The target was SsrA-binding protein, with the sequence: MTKEARERDITQNRRAFHEYHILERFEAGLVLTGSEVKSLRDNRVHLKDAYARFFGEELFLVGSHISPYGPASQFGHDPERTRKLLMHRRELDRLRGRVQERGFTLVPLRLYWSKGRAKAELGLGQGKKLHDKRVAIRERMERREMDRAMARGRQRGR

The starting binder was a nanobody, numbered sequentially along its chain: QVQLQESGGGLVQPGGSLRLSCAASGFTLSGHLTYWVRQAPEKGLEWVSVIIQLEGRTYYADSVKGRFTVSRDNAKNTLYLQMNSLKPEDAAQYYCAKEVGLPFLEPFFVRGQGTQVTVSS

Predicted complex (target, then binder):
């Protein structure tokens, strides 16, 4: 019996598969609002610019877009809300160790339904191609400074 | 369009206090990871603090723990940094920032123009 018999895809991140070598894959749950769940049932989501990152011992999906359900609802959700990802502690600790290695990016590969719950498959990715180095170098430096400070803060001030 | 505007900087004596503000527009602060970062002359950016989305959990750099408090007023869509017991090494241009994702296959942040904090010796 294939994995497809128990799971149904919501969306795939085709950009991730084209831009990265995926070294490992991890499954995570998503913390969603009720309106976001409704939008996912209609596949109103894309992951094009999304990635995952740690703050302390918590993992977050940044830049995912879940469209509002229904027209212009004032009680809807922020489409690009940062969303918490859930993973068993042992796997989370192992992933955290891997992500600290230079040159890796944690990207969502797909979202899917599993046993009635939305899940994300995350890939530990290494970029395939060069891109605009002027922009990337500047932004990488800022990201690295933030990540080093967060890692030191987590290590000492838990 | 996403926009951040910092204010509240100024000159204080060592041991003094300041409260910085960051007014956000074009997105809802409570739904995002938002940060305070700082830059002293001839130094790189230093991460100061972050407040996590709706739950409001906070994290701080070791250099400011116990002295700085980040907070947010969701009704005003404004991020705050209360800075107490200021030291000369806290003097810097302070920015608030929002992480956008990977629009160019690298993490990207939006920040404001910053506000200057000066601590006289």
């Amino acid at each position: 019996m294939t994995k497809e018999a128990r799971e149904r895809d919501i969306t795939q991140n085709r950009r991730a598969f084209h831009e990265y070598h995926i070294l490992e894959r991890f499954e995570a749950g998503l913390v969603l609002t009720g309106s976001e769940v409704k939008s996912l049932r209609d596949n109103r989501v894309h992951l094009k610019d999304a990635y995952a990152r740690f703050f302390g011992e918590e993992l977050f999906l940044v830049g995912s877009h879940i469209s509002p359900y229904g027209p212009a609802s004032q009680f809807g959700h922020d489409p690009e809300r940062t969303r918490k990802l859930l993973m068993h502690r042992r796997e989370l600790d192992r992933l955290r160790g891997r992500v600290q290695e230079r040159g890796f990016t944690l990207v969502p590969l797909r979202l899917y339904w599993s046993k009635g719950r939305a899940k994300a498959e995350l890939g530990l990715g290494q970029g395939k191609k060069l891109h605009d180095k002027r922009v990337a170098i500047r932004e990488r430096m800022e990201r690295r400074e933030m990540d080093r400070a967060m890692a030191r803060g987590r290590q000492r001030g838990r | 369009q996403v926009q951040l505007q910092e204010s509240g900087g100024g000159l204080v004596q060592p041991g003094g206090s300041l409260r910085l503000s960051c007014a956000a527009s074009g997105f809802t602060l409570s739904g995002h990871l938002t940060y305070w970062v700082r830059q002293a002359p001839e130094k790189g950016l230093e991460w100061v603090s972050v407040i996590i989305q709706l739950e409001g959990r906070t994290y701080y750099a070791d250099s400011v723990k116990g002295r700085f408090t980040v907070s947010r007023d969701n009704a005003k869509n404004t991020l705050y940094l209360q800075m107490n017991s200021l030291k000369p090494e806290d003097a810097a241009q302070y920015y608030c920032a929002k992480e956008v994702g990977l629009p160019f296959l690298e993490p990207f942040f939006v920040r404001g123009q910053g506000t200057q904090v000066t601590v006289s010796s």

All structures and binding outcomes described here were predicted by computation rather than measured.

## Variant 1: positions 35 and 99

In the computational screen, Tyr35→Leu/Glu99→Leu was predicted to weaken binding greatly. In the starting binder, Tyr35 of CDR1 lay against target Phe55, while Glu99 of CDR3 formed a hydrogen bond with target Tyr51 and a salt bridge with target Arg53. Leucine could supply neither an aromatic ring nor these polar bonds. The variant could not be placed reliably on the target, however, and the two effects were not separated.

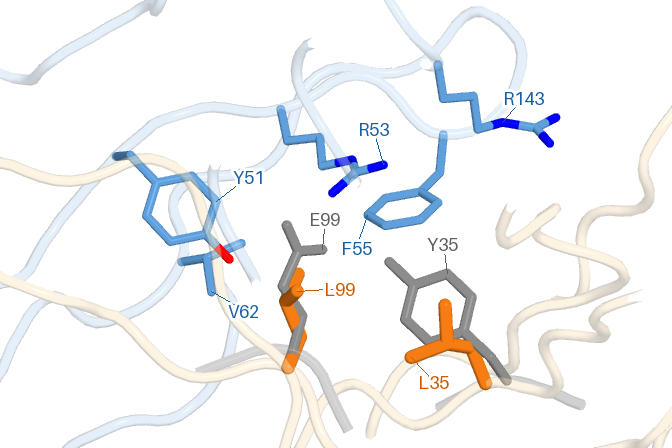
Tyr35→Leu/Glu99→Leu, with old side chains in gray, new ones in orange, and target residues, including Tyr51, Arg53 and Phe55, in blue. The close-ups each come from a single predicted structure, whose polar contacts are dashed; the discussion ignores those that don't recur across predictions.

## Variant 2: positions 104 and 105

The Phe104→Pro/Leu105→Lys variant lost predicted affinity relative to the starting design. The original CDR3 side chains had rested against target Val135 and Glu19, respectively. No dependable model of the new complex emerged, so lost hydrophobic surface and a loop constrained by proline remained only possible explanations.

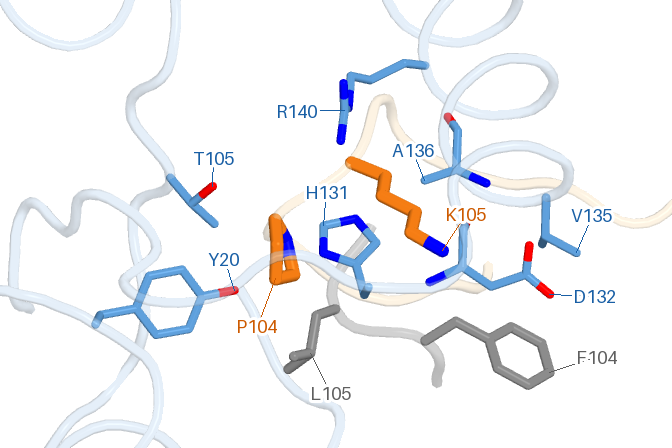
Phe104→Pro/Leu105→Lys, superimposed on the earlier pose, with target residues including Tyr20, His131, Val135 and Arg140.

## Variant 3: positions 31 and 52

The substitutions Gly31→Asn/Ile52→Thr were made next, and the predicted outcome was an improvement. In CDR1, Asn31 kept the backbone hydrogen bond to target Thr82 and added contacts with target Asp78 and Arg81, a charged patch suited to a neutral amide. In CDR2, the smaller Thr52 retained contact with target Phe60 but no longer reached target Phe55.

The binder also repositioned. Its Tyr59 left target Met150 and gained a hydrogen bond to the backbone of target Phe55, while its His32 and Trp47 lost contact with target Glu80 and Met146, respectively. Neither substitution could be credited alone, and both were carried forward in the best design so far.

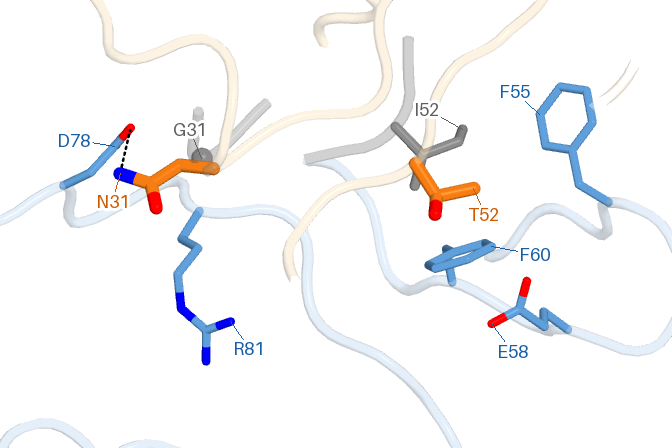
Gly31→Asn/Ile52→Thr with target Phe55, Glu58, Phe60, Asp78 and Arg81.

## Variant 4: position 59

With Tyr59→Phe, the binder's modelled hold on the target became looser. The ring still lay against target Phe55 and Gly56, but the hydrogen bonds to target Glu58 and the Phe55 backbone disappeared. Because the substitution removed only a hydroxyl group, these bonds were the likely source of tyrosine's advantage.

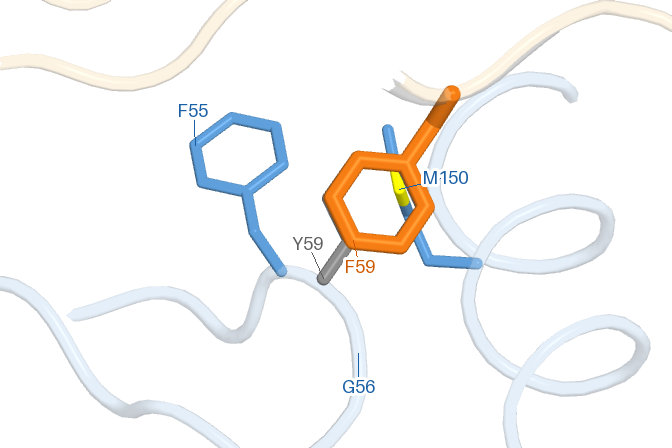
Tyr59→Phe with target Phe55, Gly56 and Met150, the earlier binder superimposed on the new pose.

## Variant 5: position 103

Pro103→Arg was predicted to strengthen binding. The proline backbone had formed a hydrogen bond with target Arg15, whereas arginine only grazed target Asp49 and Glu139. Binder Leu102 and Leu105 also lost their interactions with that target arginine, so the contacts did not explain the gain. A positive charge near two acidic residues, or a less constrained backbone, may have helped. Arg103 was retained in the best design so far.

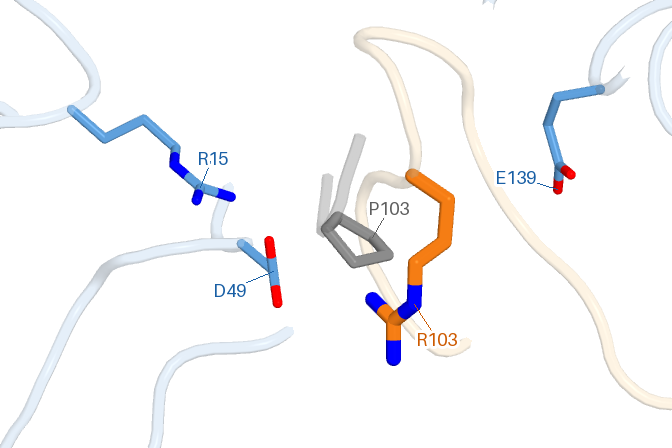
Pro103→Arg with target Arg15, Asp49 and Glu139.

## Variant 6: positions 33 and 109

The Leu33→Thr/Phe109→Val variant suffered a large loss of predicted affinity. Binder Leu33 had nestled among target Arg53, Phe55, Phe60 and Thr82, of which threonine reached only Phe55. In CDR3, valine gave up the contact of Phe109 with target Met146. The binder moved, and its Val50 and Thr52 separated from the target's two phenylalanines. Both replacements were plausibly too small for these largely nonpolar sites.

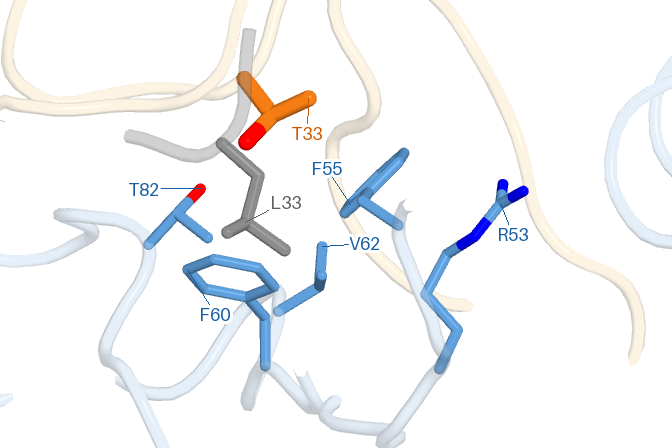
Leu33→Thr with target Arg53, Phe55, Phe60, Val62 and Thr82.

## Variant 7: positions 97 and 106

When Ala97→Trp/Glu106→Asp was introduced, computed binding declined. Binder position 97 made no persistent target contact with either side chain. Asp106 preserved the salt bridge to target Arg140 and added a contact with target Ala136, but binder Phe109 lost its contact with target Met146. The bulky tryptophan may have disturbed the base of CDR3, although a cost from the shorter acid could not be excluded.

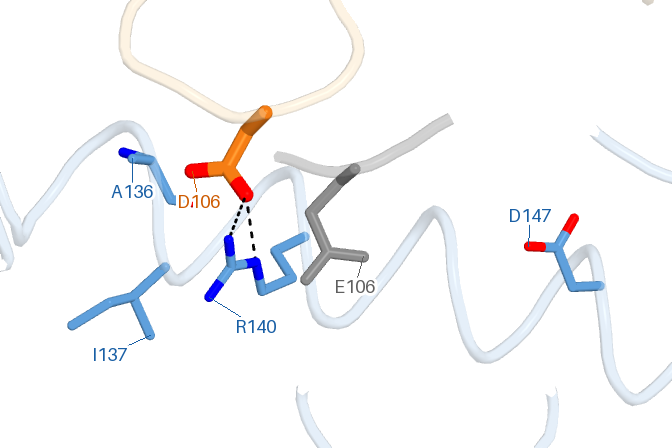
Glu106→Asp with target Ala136, Ile137, Arg140 and Asp147.

## Variant 8: position 100

The effect of Val100→Ser was a looser predicted hold. Valine had only skimmed target Val62 and Gly63, and serine remained marginally in touch with the former. Elsewhere, binder His32 gained a contact with target Arg81, while binder Tyr59 lost its hydrogen bond to target Glu58. With so little direct contact at stake, the branched, nonpolar valine may have served mainly to support the shape of CDR3.

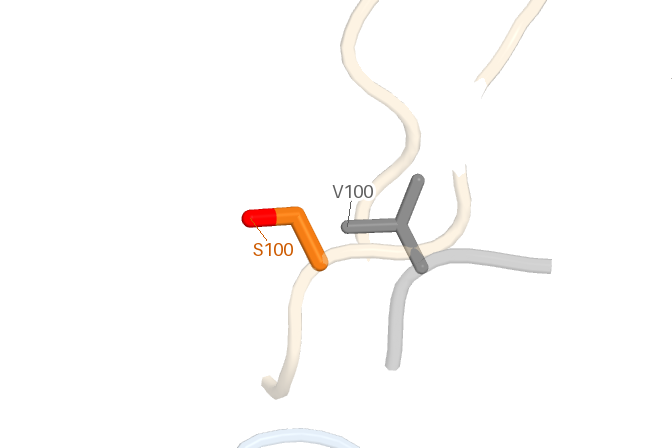
Val100→Ser, with no target residue near enough to be shown.

## Variant 9: positions 53 and 100

In the screen, Gln53→Thr/Val100→Ile was predicted to strengthen binding. Thr53 in CDR2 kept contact with target Thr82 but relinquished target Phe60, and Ile100 remained as peripheral as valine had been. The clearest gain lay elsewhere, in a new salt bridge between binder Glu106 and target Arg144, which suggested an indirect benefit. Both substitutions entered the best design so far.

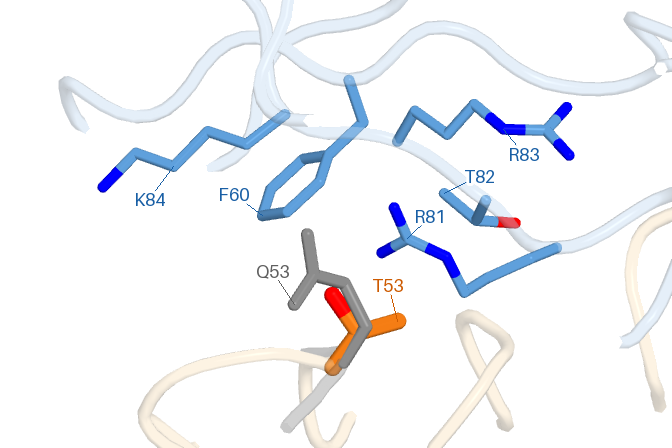
Gln53→Thr with target residues including Phe60, Thr82 and Lys84.

## Variant 10: position 104

The Phe104→Asp variant kept about the same predicted affinity and was not adopted. The ring had lain against target Arg140, whereas aspartate only brushed target Arg15. As the binder resettled, its Trp47 replaced its Val37 and Leu45 against target Met146, and its Tyr35 left target Met150. An aromatic side chain at position 104 thus appeared dispensable.

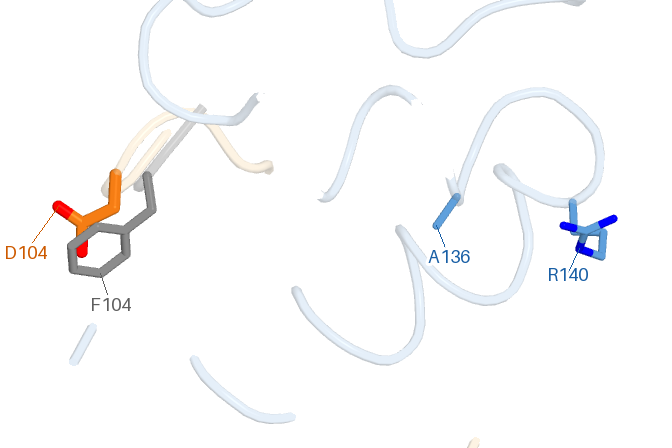
Phe104→Asp with target Ala136 and Arg140.

## Variant 11: positions 100 and 104

The pair Ile100→Val/Phe104→Asp produced essentially no change in computed binding. Val100 remained at the fringe of target Val62 and Gly63, and Asp104 found no lasting partner. The binder shifted, and its Phe108 lost contact with target Arg143, which again suggested some tolerance along this arginine-rich stretch of the target. Neither substitution was kept.

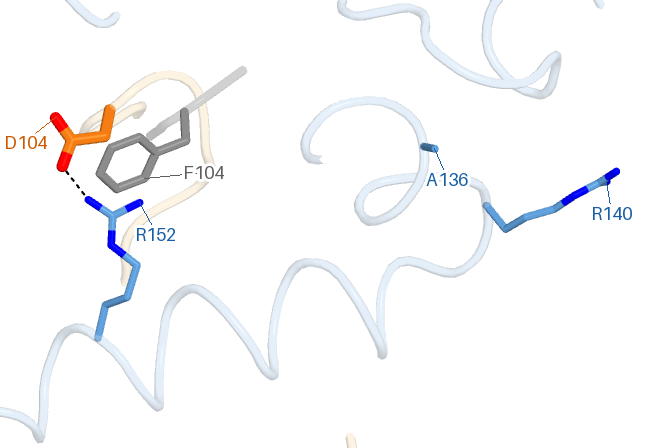
Phe104→Asp with target Ala136, Arg140 and Arg152.

## Variant 12: positions 107 and 109

With Pro107→His/Phe109→Tyr, the modelled hold was far looser. Binder Pro107 had fitted against target Tyr51 and Asp147, and histidine formed hydrogen bonds with both. However, binder Phe109 had spanned target Met146, Asp147 and Met150, whereas tyrosine met only the first, and binder Tyr59 lost its bond to the target Phe55 backbone. The new hydrogen bonds apparently could not offset poorer packing or the loss of proline's rigidity.

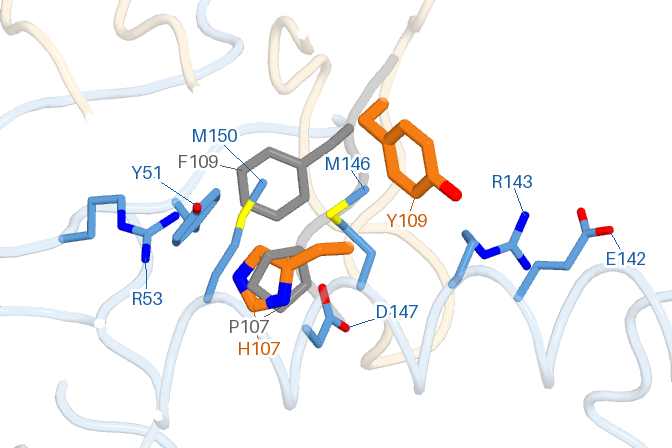
Pro107→His/Phe109→Tyr with target residues including Tyr51, Met146, Asp147 and Met150.

## Variant 13: position 101

Gly101→Val was predicted to weaken binding severely. This CDR3 glycine had sat just within reach of target Asp49, Tyr51, Val62 and Gly63. Valine pressed against the aspartate, and the binder was displaced. Although its Thr53 reached target Phe60, its framework residues Val37 and Leu45 left target Met146, and its Tyr59 lost the bond to target Glu58. The site probably lacked room for a branched side chain or required a backbone conformation that favors glycine.

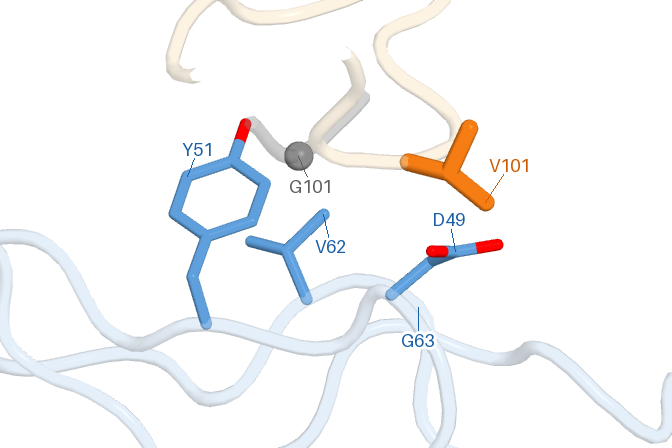
Gly101→Val with target Asp49, Tyr51, Val62 and Gly63.

## Variant 14: position 100

The Ile100→Val variant retained its predicted affinity. Both side chains made only glancing contact with target Val62 and Gly63. Their equivalence implied that Gln53→Thr had supplied most of the gain in variant 9 and, given the result with serine, that position 100 preferred a branched, nonpolar residue. Isoleucine stayed in place.

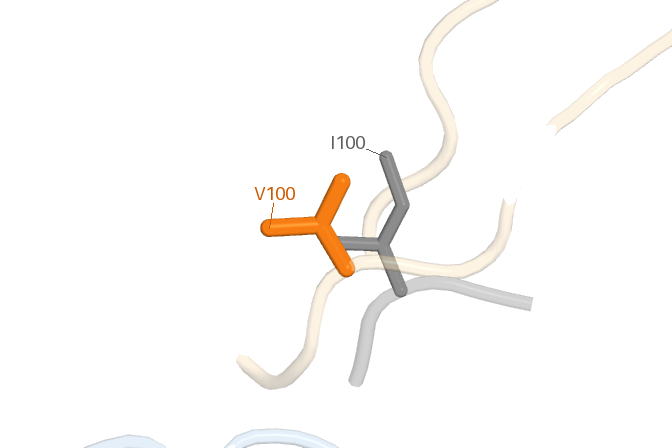
Ile100→Val, with no target residue near enough to be shown.

## Variant 15: position 107

When Pro107→Gly was introduced, computed binding fell steeply. Glycine kept neither of proline's contacts with target Tyr51 and Asp147. The binder reoriented, so that its Tyr35 and Trp47 met target Met146 in place of its Val37 and Leu45. Binder Tyr35 also gained a hydrogen bond to target Arg53, while binder Tyr59 lost one to target Glu58. This single substitution isolated the importance of Pro107, whose ring probably both filled the site and stiffened CDR3.

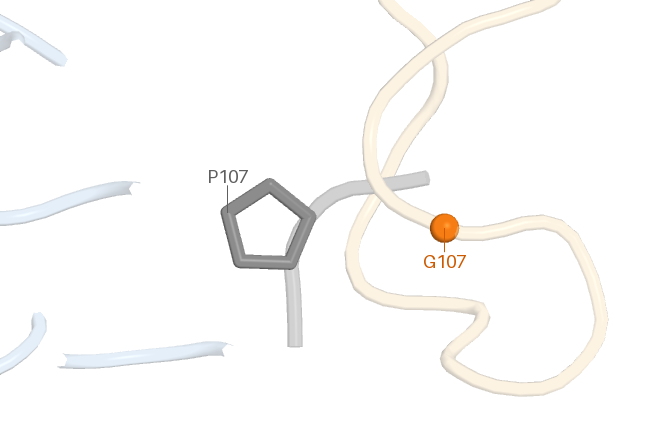
Pro107→Gly, with the earlier binder superimposed on the new pose and no target residue near enough to be shown.

## Variant 16: positions 50 and 109

The effect of Val50→Ile/Phe109→Ala was a much looser predicted hold. Alanine lost the ring's contacts with target Met146, Asp147 and Met150, and binder residue 50 moved from target Phe55 to the two methionines. In the rearranged complex, binder Val37 and Leu45 again left target Met146, and new contacts, including a salt bridge from binder Asp62 to target Arg152, did not compensate. Removal of the ring was a plausible cause, although Phe109 was never altered alone.

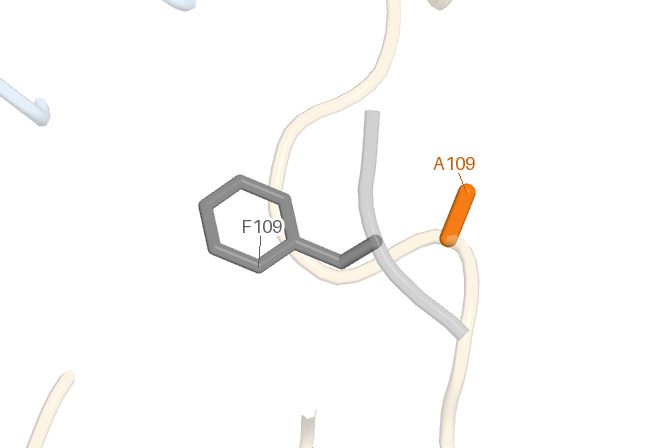
Phe109→Ala, with the earlier binder superimposed on the new pose and no target residue near enough to be shown.

## Variant 17: positions 103 and 107

Arg103→Ala/Pro107→Val was predicted to weaken binding greatly. Binder Arg103 had lacked a stable partner, whereas alanine met target Arg134 and Ile137. Val107, however, lost contact with target Tyr51 and Asp147 and only grazed target Arg53, and the binder's Tyr35, Val37 and Leu45 gave up contacts with the target methionines. This pattern was consistent with a need for proline, though the removal of Arg103 may also have contributed.

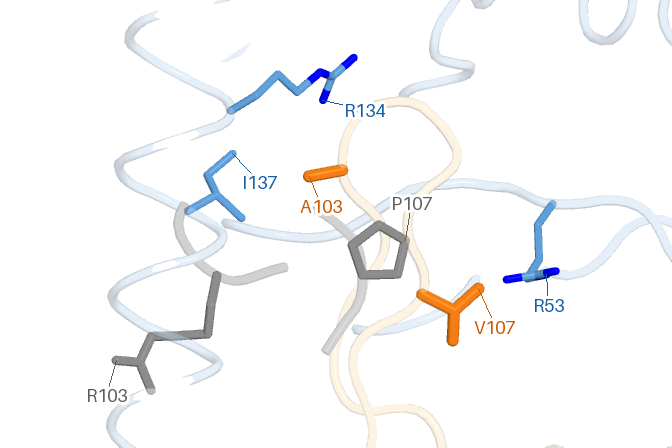
Arg103→Ala/Pro107→Val with target Arg53, Arg134 and Ile137, the earlier binder superimposed on the new pose.

## Variant 18: positions 31 and 107

The Asn31→Asp/Pro107→Gly variant showed a large loss of predicted affinity. Asp31 kept the interactions with target Arg81 and Thr82 but placed a negative charge beside target Asp78. Gly107 scarcely reached target Tyr51, and the binder again shifted and shed contacts with the target methionines. Since glycine alone had been highly damaging, any added cost of charge repulsion could not be determined.

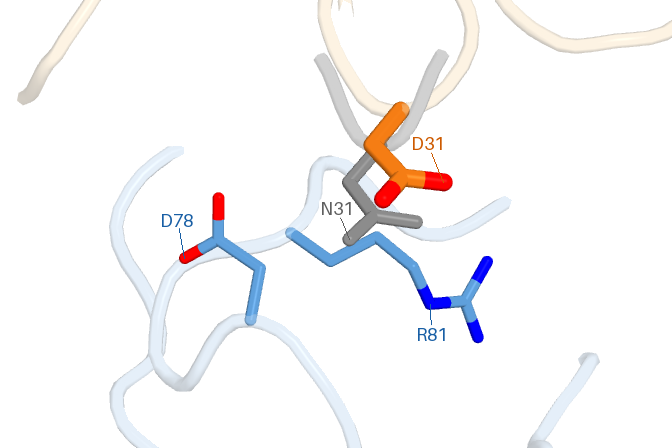
Asn31→Asp with target Asp78 and Arg81.

## The best design and the target's preferences

Variant 9 was the best design overall, carrying Gly31→Asn/Ile52→Thr/Gln53→Thr/Val100→Ile/Pro103→Arg. It was predicted to bind far better than the starting design, and its interface was modelled with confidence.

Its sequence was: QVQLQESGGGLVQPGGSLRLSCAASGFTLSNHLTYWVRQAPEKGLEWVSVITTLEGRTYYADSVKGRFTVSRDNAKNTLYLQMNSLKPEDAAQYYCAKEIGLRFLEPFFVRGQGTQVTVSS

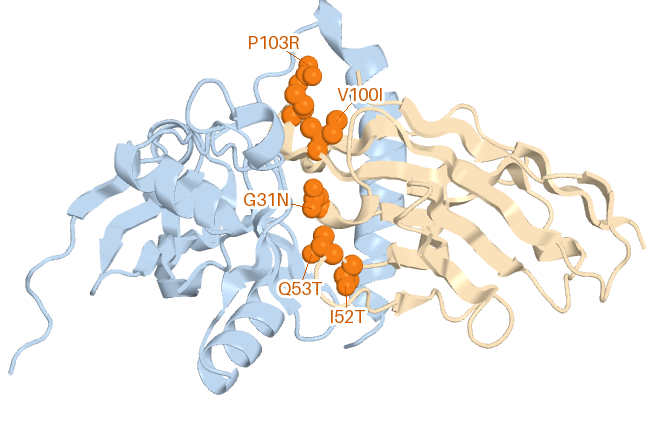
The final complex, with the target in pale blue, the binder in pale orange and side chains that differ from the start as orange spheres.

The predictions favored a binder that covered two largely nonpolar target surfaces together. On the target's strands, Phe55 and Phe60 were met by binder Leu33, Tyr35, Val50 and Thr52. On its helix, Met146 and Met150 were covered by binder Phe109 and the framework residues Val37, Leu45 and Trp47. Polar bonds complemented this packing, notably from the hydroxyl of binder Tyr59 and from the carboxylate of binder Glu99, which engaged target Tyr51 and Arg53.

Within CDR3, the predictions favored proline at 107, glycine at 101, valine or isoleucine at 100 and arginine over proline at 103, while position 104 tolerated aspartate. In the other loops, they favored threonine at 53 and the combination of neutral asparagine at 31 with threonine at 52. The clearest changes to avoid were replacing Pro107, adding bulk at 101, placing serine at 100 and removing the Tyr59 hydroxyl. Paired substitutions also argued, less directly, against shrinking Leu33 or Phe109 and against giving up Tyr35 and Glu99.